A nanobody against a cellobiose PTS IIB component

Our starting design was a nanobody of 121 residues, modeled against the cellobiose PTS family porter IIB component from Anaerococcus. It sat on a patch of helices and loops, using all three CDRs and one face of its framework.

The target sequence, which may be one domain of the protein: MKNVMLICNAGMSSSVMAKKTTKFLQEKGEDIQVDATTVASADKVFTSDKYDLILVSPQIRMKFDEFSKKAEKNNKKLAQVPFNAYAPIPSGVEAMAKIVLENI

The starting nanobody: QVQLQESGGGLVQAGGSLRLSCTTSGFDYSIAILSWFRQAPGEEREFVGAIYTDDGSTDYADSVKGRFTISRDNAKNTFYLQMNSLKTEDTAVYYCARWSWGPGYPDYMVWGQGTQVTVSS

Structure prediction before any mutation:
């Protein structure tokens, strides 16, 4: 099981995308789980041993440089999610899953 | 509640131009992602472009880069899709969508009803 954390501004929309992306990946035979959290809890994501990849939602894209420094310090993989991969439609879910597979 | 309504769709010849409008109601925050998607018959809905209202940055699908431009008029609560150099493959129902958050706004995408754009050769 590989674990991915999507950090976003608020929990509701990222939780929907995390669930849909997890379902898509598992239906494709990938043993990957995507969870979601907010910026307020981000520090413990970077210091945790659980996560194989951290994703940054488009709403908080301005924090990417800050989070890149935290990812380097904690030896974590980080990727920016563009808006087209964040929309909760089939093409968005597929695009987010591709980002996960390419960066994990 | 936020509601979105597209207008400006219609029939246009290839090589022509068309401007779509999306009017929002119940929305006065400056922080949102305003976007356009399209869906051709028998196809999945696909991303066209977006504008971030906080810094004005934009993003476009590769298939429309250089031909389509998103803009906004805050005084009218309206944003636009300017479509130039139209091709028959641009024929689709075009949807505007808005993603905003904060008190009184859902933190998920709100969709308009769609407007038909038909490009003839």
């Amino acid at each position: 099981m590989k674990n991915v954390m999507l950090i976003c501004n608020a929990g509701m929309s990222s939780s929907v995308m995390a669930k849909k992306t997890t379902k898509f990946l598992q239906e494709k035979g990938e043993d990957i789980q995507v969870d979601a959290t907010t910026v307020a809890s981000a520090d413990k994501v970077f210091t945790s041993d659980k996560y194989d990849l951290i994703l940054v939602s488009p709403q908080i894209r301005m924090k990417f440089d800050e989070f890149s420094k935290k990812a380097e310090k904690n030896n974590k993989k980080l990727a920016q999610v563009p808006f087209n991969a964040y929309a909760p439609i089939p093409s968005g879910v597929e695009a987010m899953a591709k980002i996960v597979l390419e960066n994990i | 509640q936020v509601q979105l309504q597209e207008s400006g769709g219609g029939l246009v010849q290839a090589g022509g131009s068309l401007r779509l409008s999306c009017t929002t109601s119940g929305f006065d925050y400056s922080i949102a992602i305003l976007s356009w998607f399209r869906q051709a018959p028998g196809e999945e809905r696909e991303f066209v472009g977006a504008i971030y209202t906080d810094d004005g940055s934009t993003d476009y699908a590769d298939s429309v880069k250089g031909r389509f431009t998103i803009s906004r008029d805050n005084a009218k609560n309206t944003f636009y899709l300017q479509m130039n150099s139209l091709k028959t493959e641009d024929t689709a129902v075009y949807y505007c969508a808005r993603w905003s958050w904060g008190p009184g706004y859902p933190d998920y995408m709100v969709w308009g009803q769609g407007t038909q754009v038909t490009v003839s050769s």

Numbering runs sequentially along each chain, with no antibody scheme. The binder's I33, S35, F37, W99 and M109 gathered around target F83. In CDR2, D54 and D55 formed salt bridges with target R61, and in CDR3, D107 hydrogen-bonded to target S13. The framework also reached target N84, A87, I89 and S91.

All the structures and binding effects here are computed estimates, and none has been tested by experiment. Each step made one mutation in the best design so far, which we will call the reference.

We begin in CDR2 with S57K, at a serine that only grazed target R61. Predicted affinity stayed about level, and the starting design remained the reference. The lysine found no lasting partner on the target, which probably explains why it mattered so little.

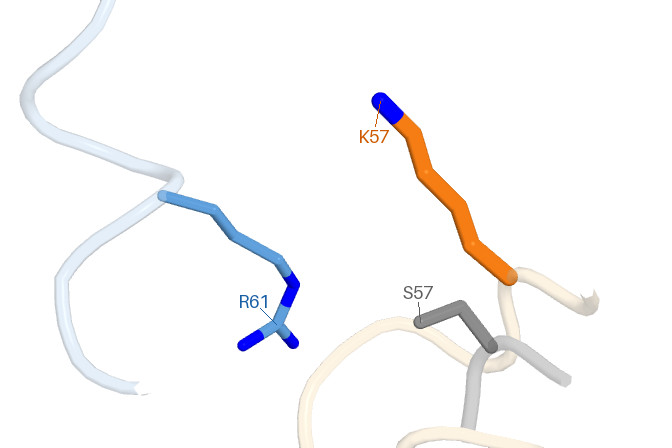
S57K beside target R61, with the old side chain in gray, the new one in orange and target residues in blue. The close-ups each come from a single predicted structure, whose polar contacts are dashed; only those that persist from model to model count as bonds in the text.

S57D put the opposite charge at that same position on the fringe of target R61. This variant was predicted to bind more weakly, and it could not be placed on the target with confidence. An acid near an arginine sounds attractive, but the binder already had D54 and D55 there, and another negative charge may have unsettled the loop.

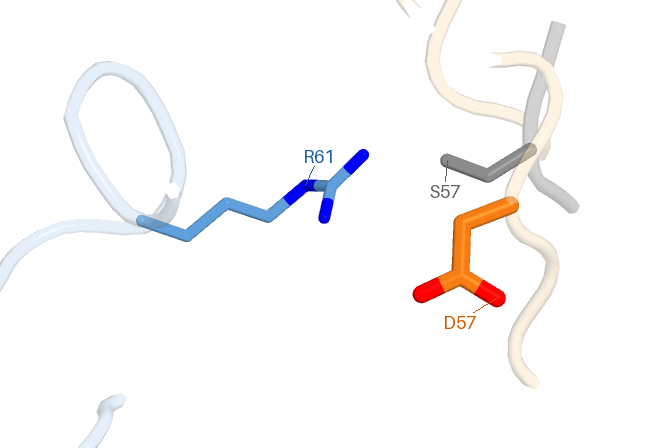
S57D, shown with target R61.

Next, Y52W enlarged a CDR2 tyrosine that rested against target P58 and R61. Predicted affinity fell. No reliable binding geometry emerged, so we can only infer that the broader indole fitted this spot less well than the tyrosine ring.

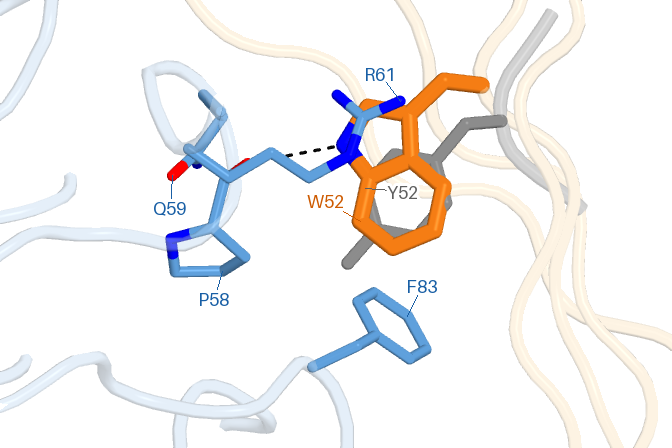
Y52W among target P58, Q59, R61 and F83.

In CDR3, D107W replaced an aspartate that touched target A10 and hydrogen-bonded to target S13 through both backbone and side chain. The result was predicted to bind far more weakly, and its position on the target was uncertain. A small carboxylate is well suited to accepting hydrogen bonds, and tryptophan probably took that ability away while adding bulk.

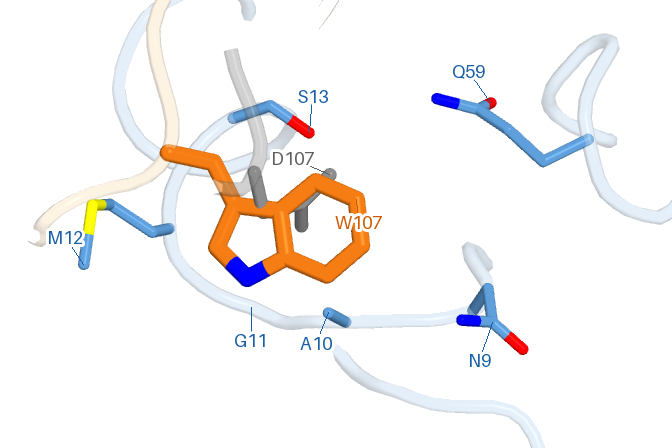
D107W laid onto the reference pose, with target N9 through S13 and Q59.

S35L gave a larger, hydrophobic side chain to a CDR1 position where serine lay against target F83. The prediction was for weaker binding, with no dependable pose. Leucine generally pairs well with phenylalanine, but several binder residues already surrounded this ring, and there may have been no room.

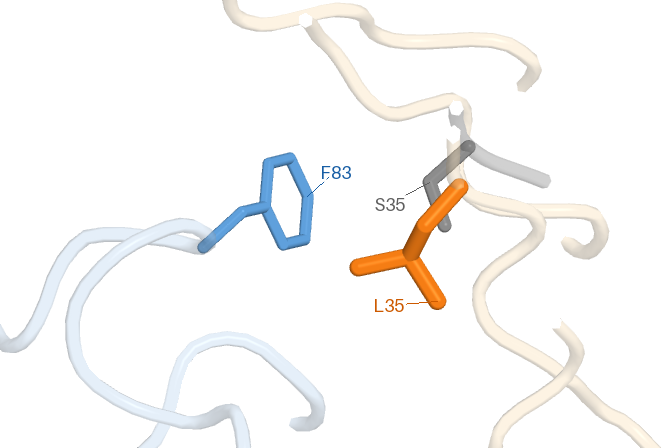
S35L next to target F83.

Back in CDR2, Y52R exchanged the tyrosine lying on target P58 and R61 for arginine. Predicted affinity fell sharply, and the complex had no well-defined arrangement. A positive charge beside target R61 was a likely liability. Since tryptophan had also lost ground, the site seemed to prefer an uncharged ring of modest size.

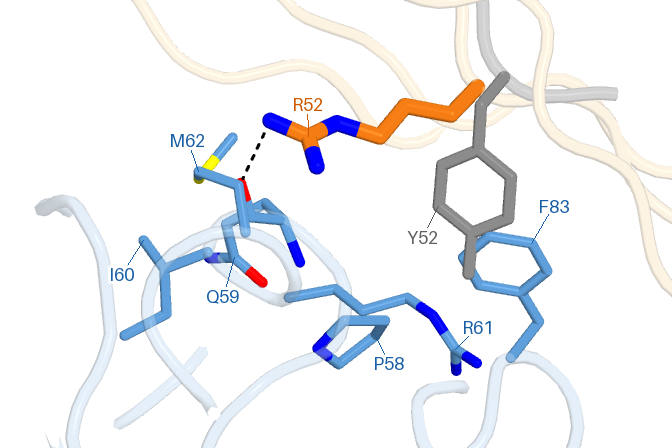
Y52R with target P58 through M62 and F83.

Nearby, A50I enlarged a CDR2 alanine that just brushed target F83. This design was predicted to bind much more weakly, and it gave no trustworthy pose to inspect. As at binder position 35, added bulk may have intruded on the space that the target's ring needed.

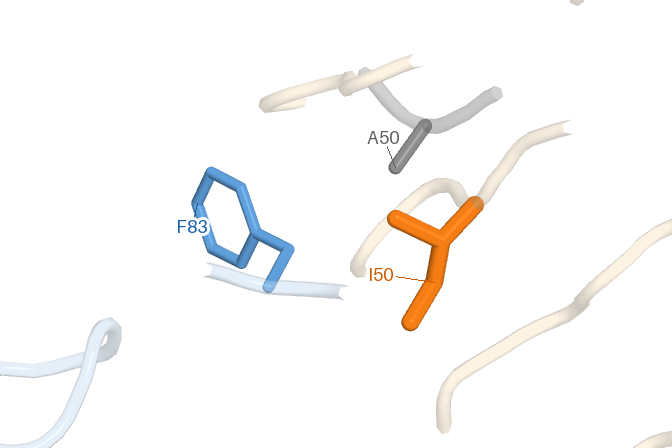
A50I and target F83.

Y108F removed the hydroxyl from a CDR3 tyrosine that made only glancing contact with target S13. Predicted affinity rose, and this variant became the reference. The phenylalanine had no persistent target contact of its own, but binder I33 now reached target P58, and binder W99 reached target Q59. The benefit was therefore probably indirect, perhaps a change in how CDR3 settled.

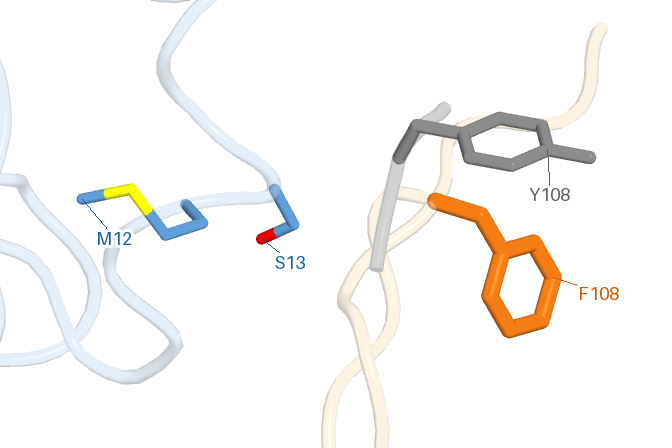
Y108F near target M12 and S13.

On that background, D55P replaced a CDR2 aspartate that formed a salt bridge with target R61. There was a large fall in predicted affinity. Proline made no stable contact, and the neighboring D54 lost its bridge as well. Also gone were the backbone hydrogen bond from binder R45 to target S91 and the contact of binder W99 with target Q59. Besides removing a charge, proline likely reshaped the loop and shifted the binder.

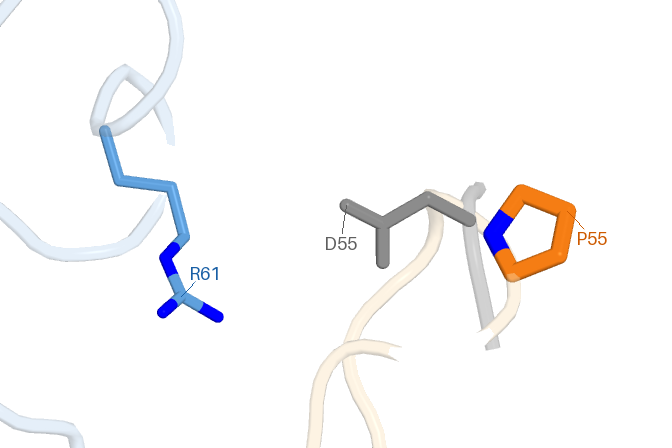
D55P, shown with target R61.

I33L moved a branch point in a CDR1 side chain that touched target P58 and F83. The variant was predicted to bind far more weakly. Leucine kept F83 but let go of P58, and binder M109 lost target A87. That suggests a site sensitive to shape, although these modest changes hardly account for the size of the drop.

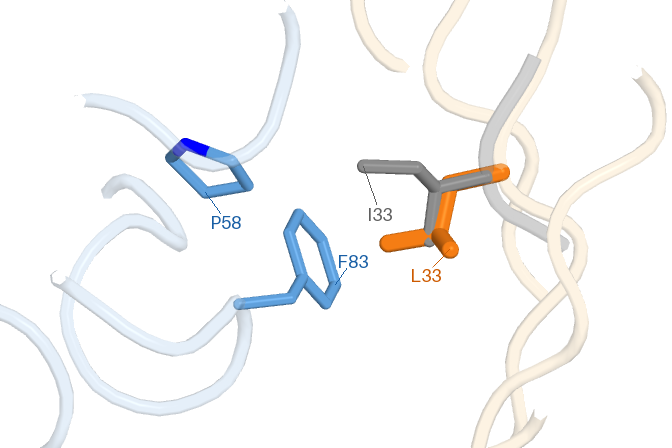
I33L with target P58 and F83.

W99Y put a smaller ring in CDR3, where tryptophan lay against target Q59, F83, Y86 and P88. This design was predicted to bind more tightly and became the reference, carrying W99Y+Y108F. Tyrosine held on to target F83 and Y86, gave up Q59 and P88, and picked up S13. A single ring may have nested more comfortably against the target's aromatic side chains.

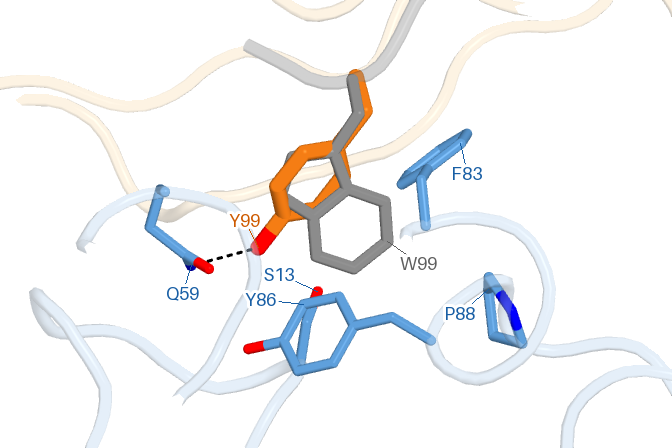
W99Y among target S13, Q59, F83, Y86 and P88.

W101Y made the same exchange farther along CDR3, at a tryptophan resting on target Q59. Predicted affinity was essentially unchanged, so the reference kept W101. Tyrosine still lay on Q59, suggesting that either ring could serve. Binder E44 lost target P90, and binder D107 lost target G11 and its hydrogen bond to the M12 backbone, with no evident net cost.

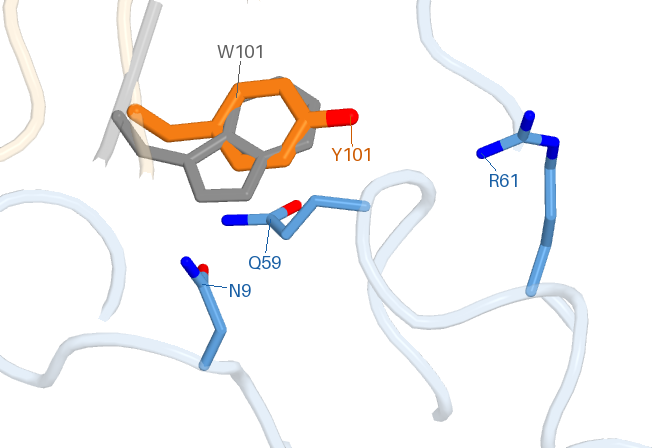
W101Y with target N9, Q59 and R61.

Y99F then took the hydroxyl off the tyrosine that touched target S13, F83 and Y86. Predicted affinity rose, and F99 was carried forward alongside F108. Phenylalanine retained those partners and added target Q59. In these largely aromatic surroundings, the hydroxyl may have been shielded from water without earning a hydrogen bond in return.

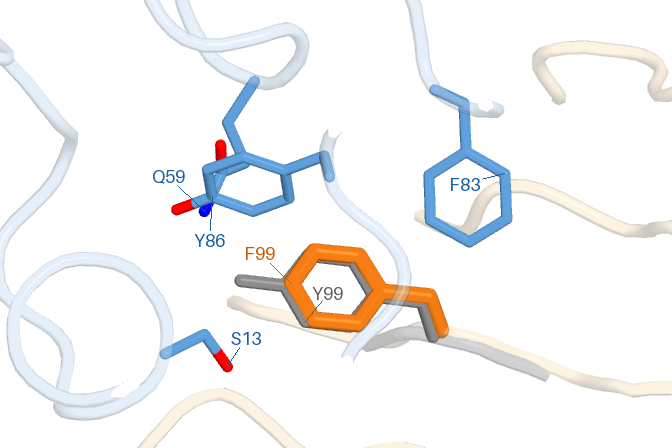
Y99F among target S13, Q59, F83 and Y86.

F99R swapped that ring, which met target S13, Q59, F83 and Y86, for a long, charged side chain. The arginine variant was predicted to bind much more weakly. It still touched F83 and Y86, and it hydrogen-bonded to target S13 and the Y86 backbone. Binder W101 gained target N9, while binder D107 lost its hydrogen bond to the S13 backbone. The new polar contacts apparently could not pay for losing the ring and partly burying a charge.

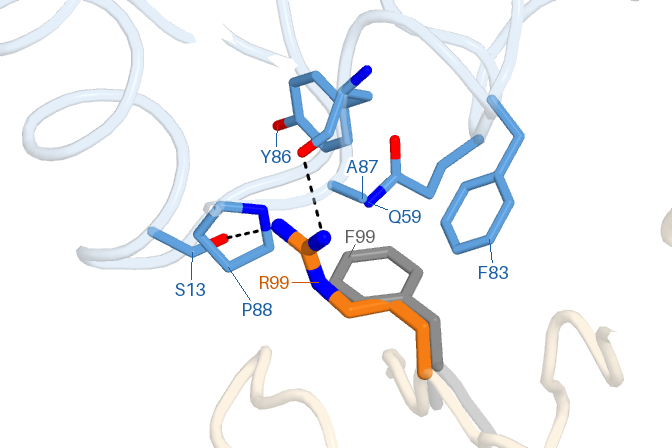
F99R with target S13, Q59, F83 and Y86 through P88.

W101I placed a branched aliphatic side chain where tryptophan leaned on target Q59. Predicted affinity fell steeply. Yet isoleucine still touched Q59, binder I33 gained target P58, and binder D107 gained a backbone hydrogen bond to target S13. The contacts do not explain the loss, though a flat ring may cover the glutamine better.

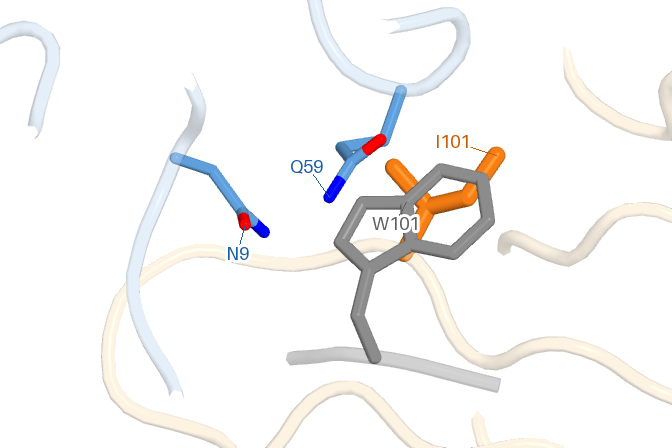
W101I beside target N9 and Q59.

In CDR1, I33F introduced a ring at an isoleucine that, in the current reference, touched only target F83. Far weaker binding was predicted. Phenylalanine reached target P58, Q59 and F83, and binder F47 also gained F83. However, binder F99 lost target S13 and Q59, and binder W111 lost target I89. The ring seems to have made its contacts at the expense of others, which, as with leucine, points to a need for isoleucine's shape.

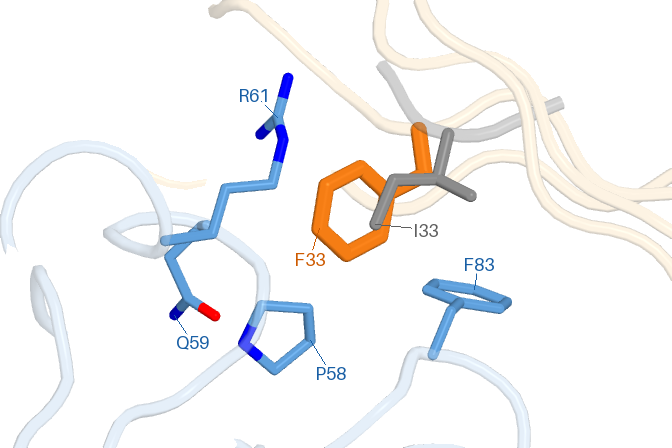
I33F among target P58, Q59, R61 and F83.

W101T tried a small polar residue in place of the tryptophan on target Q59. It was predicted to bind more weakly. Threonine stayed against Q59 and hydrogen-bonded to target N9, while binder I33 gained target P58. That hydrogen bond may have partly offset the missing ring, something isoleucine's side chain could not do.

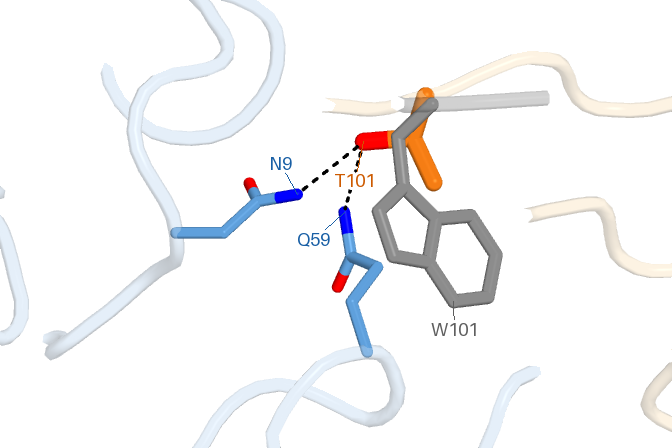
W101T with target N9 and Q59.

D55E added one methylene to the CDR2 aspartate paired with target R61. Predicted affinity fell, even though glutamate preserved the salt bridge. The contacts offer no explanation, but the longer, more flexible side chain may have been costlier to hold in place.

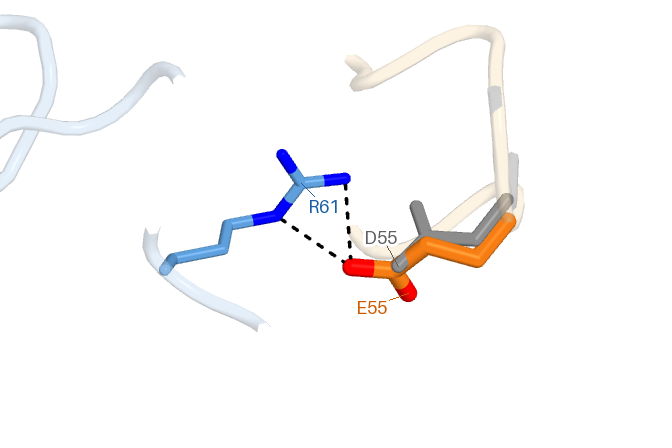
D55E next to target R61.

W101S cut the tryptophan that covered target Q59 down to serine. This variant was predicted to bind more weakly than the reference. Serine hydrogen-bonded to target N9 and Q59, but as with threonine, polar contacts seemed an incomplete substitute for an aromatic face.

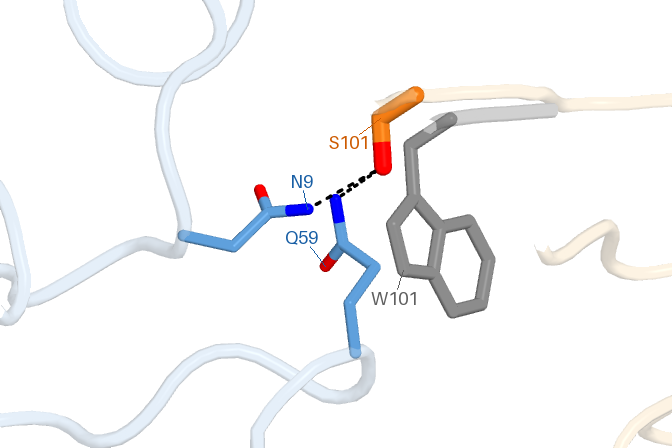
W101S beside target N9 and Q59.

The best design overall was thus W99F+Y108F, with position 99 reached by way of tyrosine. It was predicted to bind far more tightly than the start, and its interface was modeled with confidence.

Its sequence: QVQLQESGGGLVQAGGSLRLSCTTSGFDYSIAILSWFRQAPGEEREFVGAIYTDDGSTDYADSVKGRFTISRDNAKNTFYLQMNSLKTEDTAVYYCARFSWGPGYPDFMVWGQGTQVTVSS

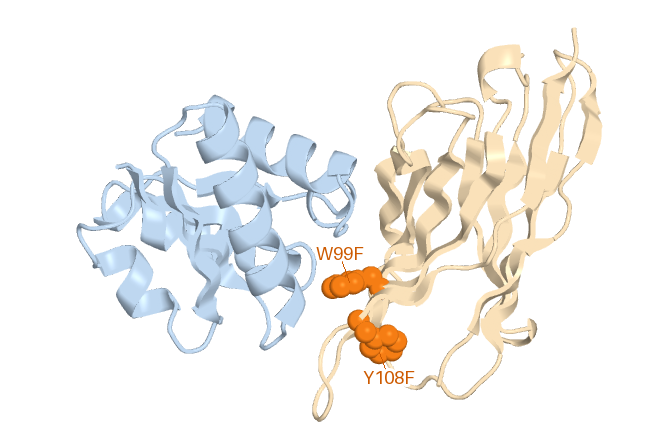
The whole final complex, with the target in pale blue, the binder in pale orange and the side chains of W99F+Y108F as orange spheres.

So what does this target want from a binder? The predictions favor a closely fitted, mostly hydrophobic surround for target F83, built from binder I33, S35, F37, F99 and M109. At position 99, which also met target Y86, they favor phenylalanine over tyrosine and tyrosine over tryptophan. They favor isoleucine at 33, small residues at 35 and 50, an aromatic ring at 101 against target Q59, and phenylalanine at 108, apparently in a supporting role. Framework F47 and W111 extended the modeled interface to target N84 and I89, though neither was varied.

On the polar side, the predictions favor keeping binder Y52, D54 and D55 around target R61, and keeping D107, which in the final model hydrogen-bonded to the backbone of target M12 and S13 and to the side chains of S13 and Q59. They argue against extra bulk around target F83, arginine at binder positions 52 or 99, tryptophan at 52 or 107, proline or glutamate at 55, and another acid at 57. Across these steps, added contacts alone were a poor guide to predicted affinity, and the fit of each side chain appeared to matter more.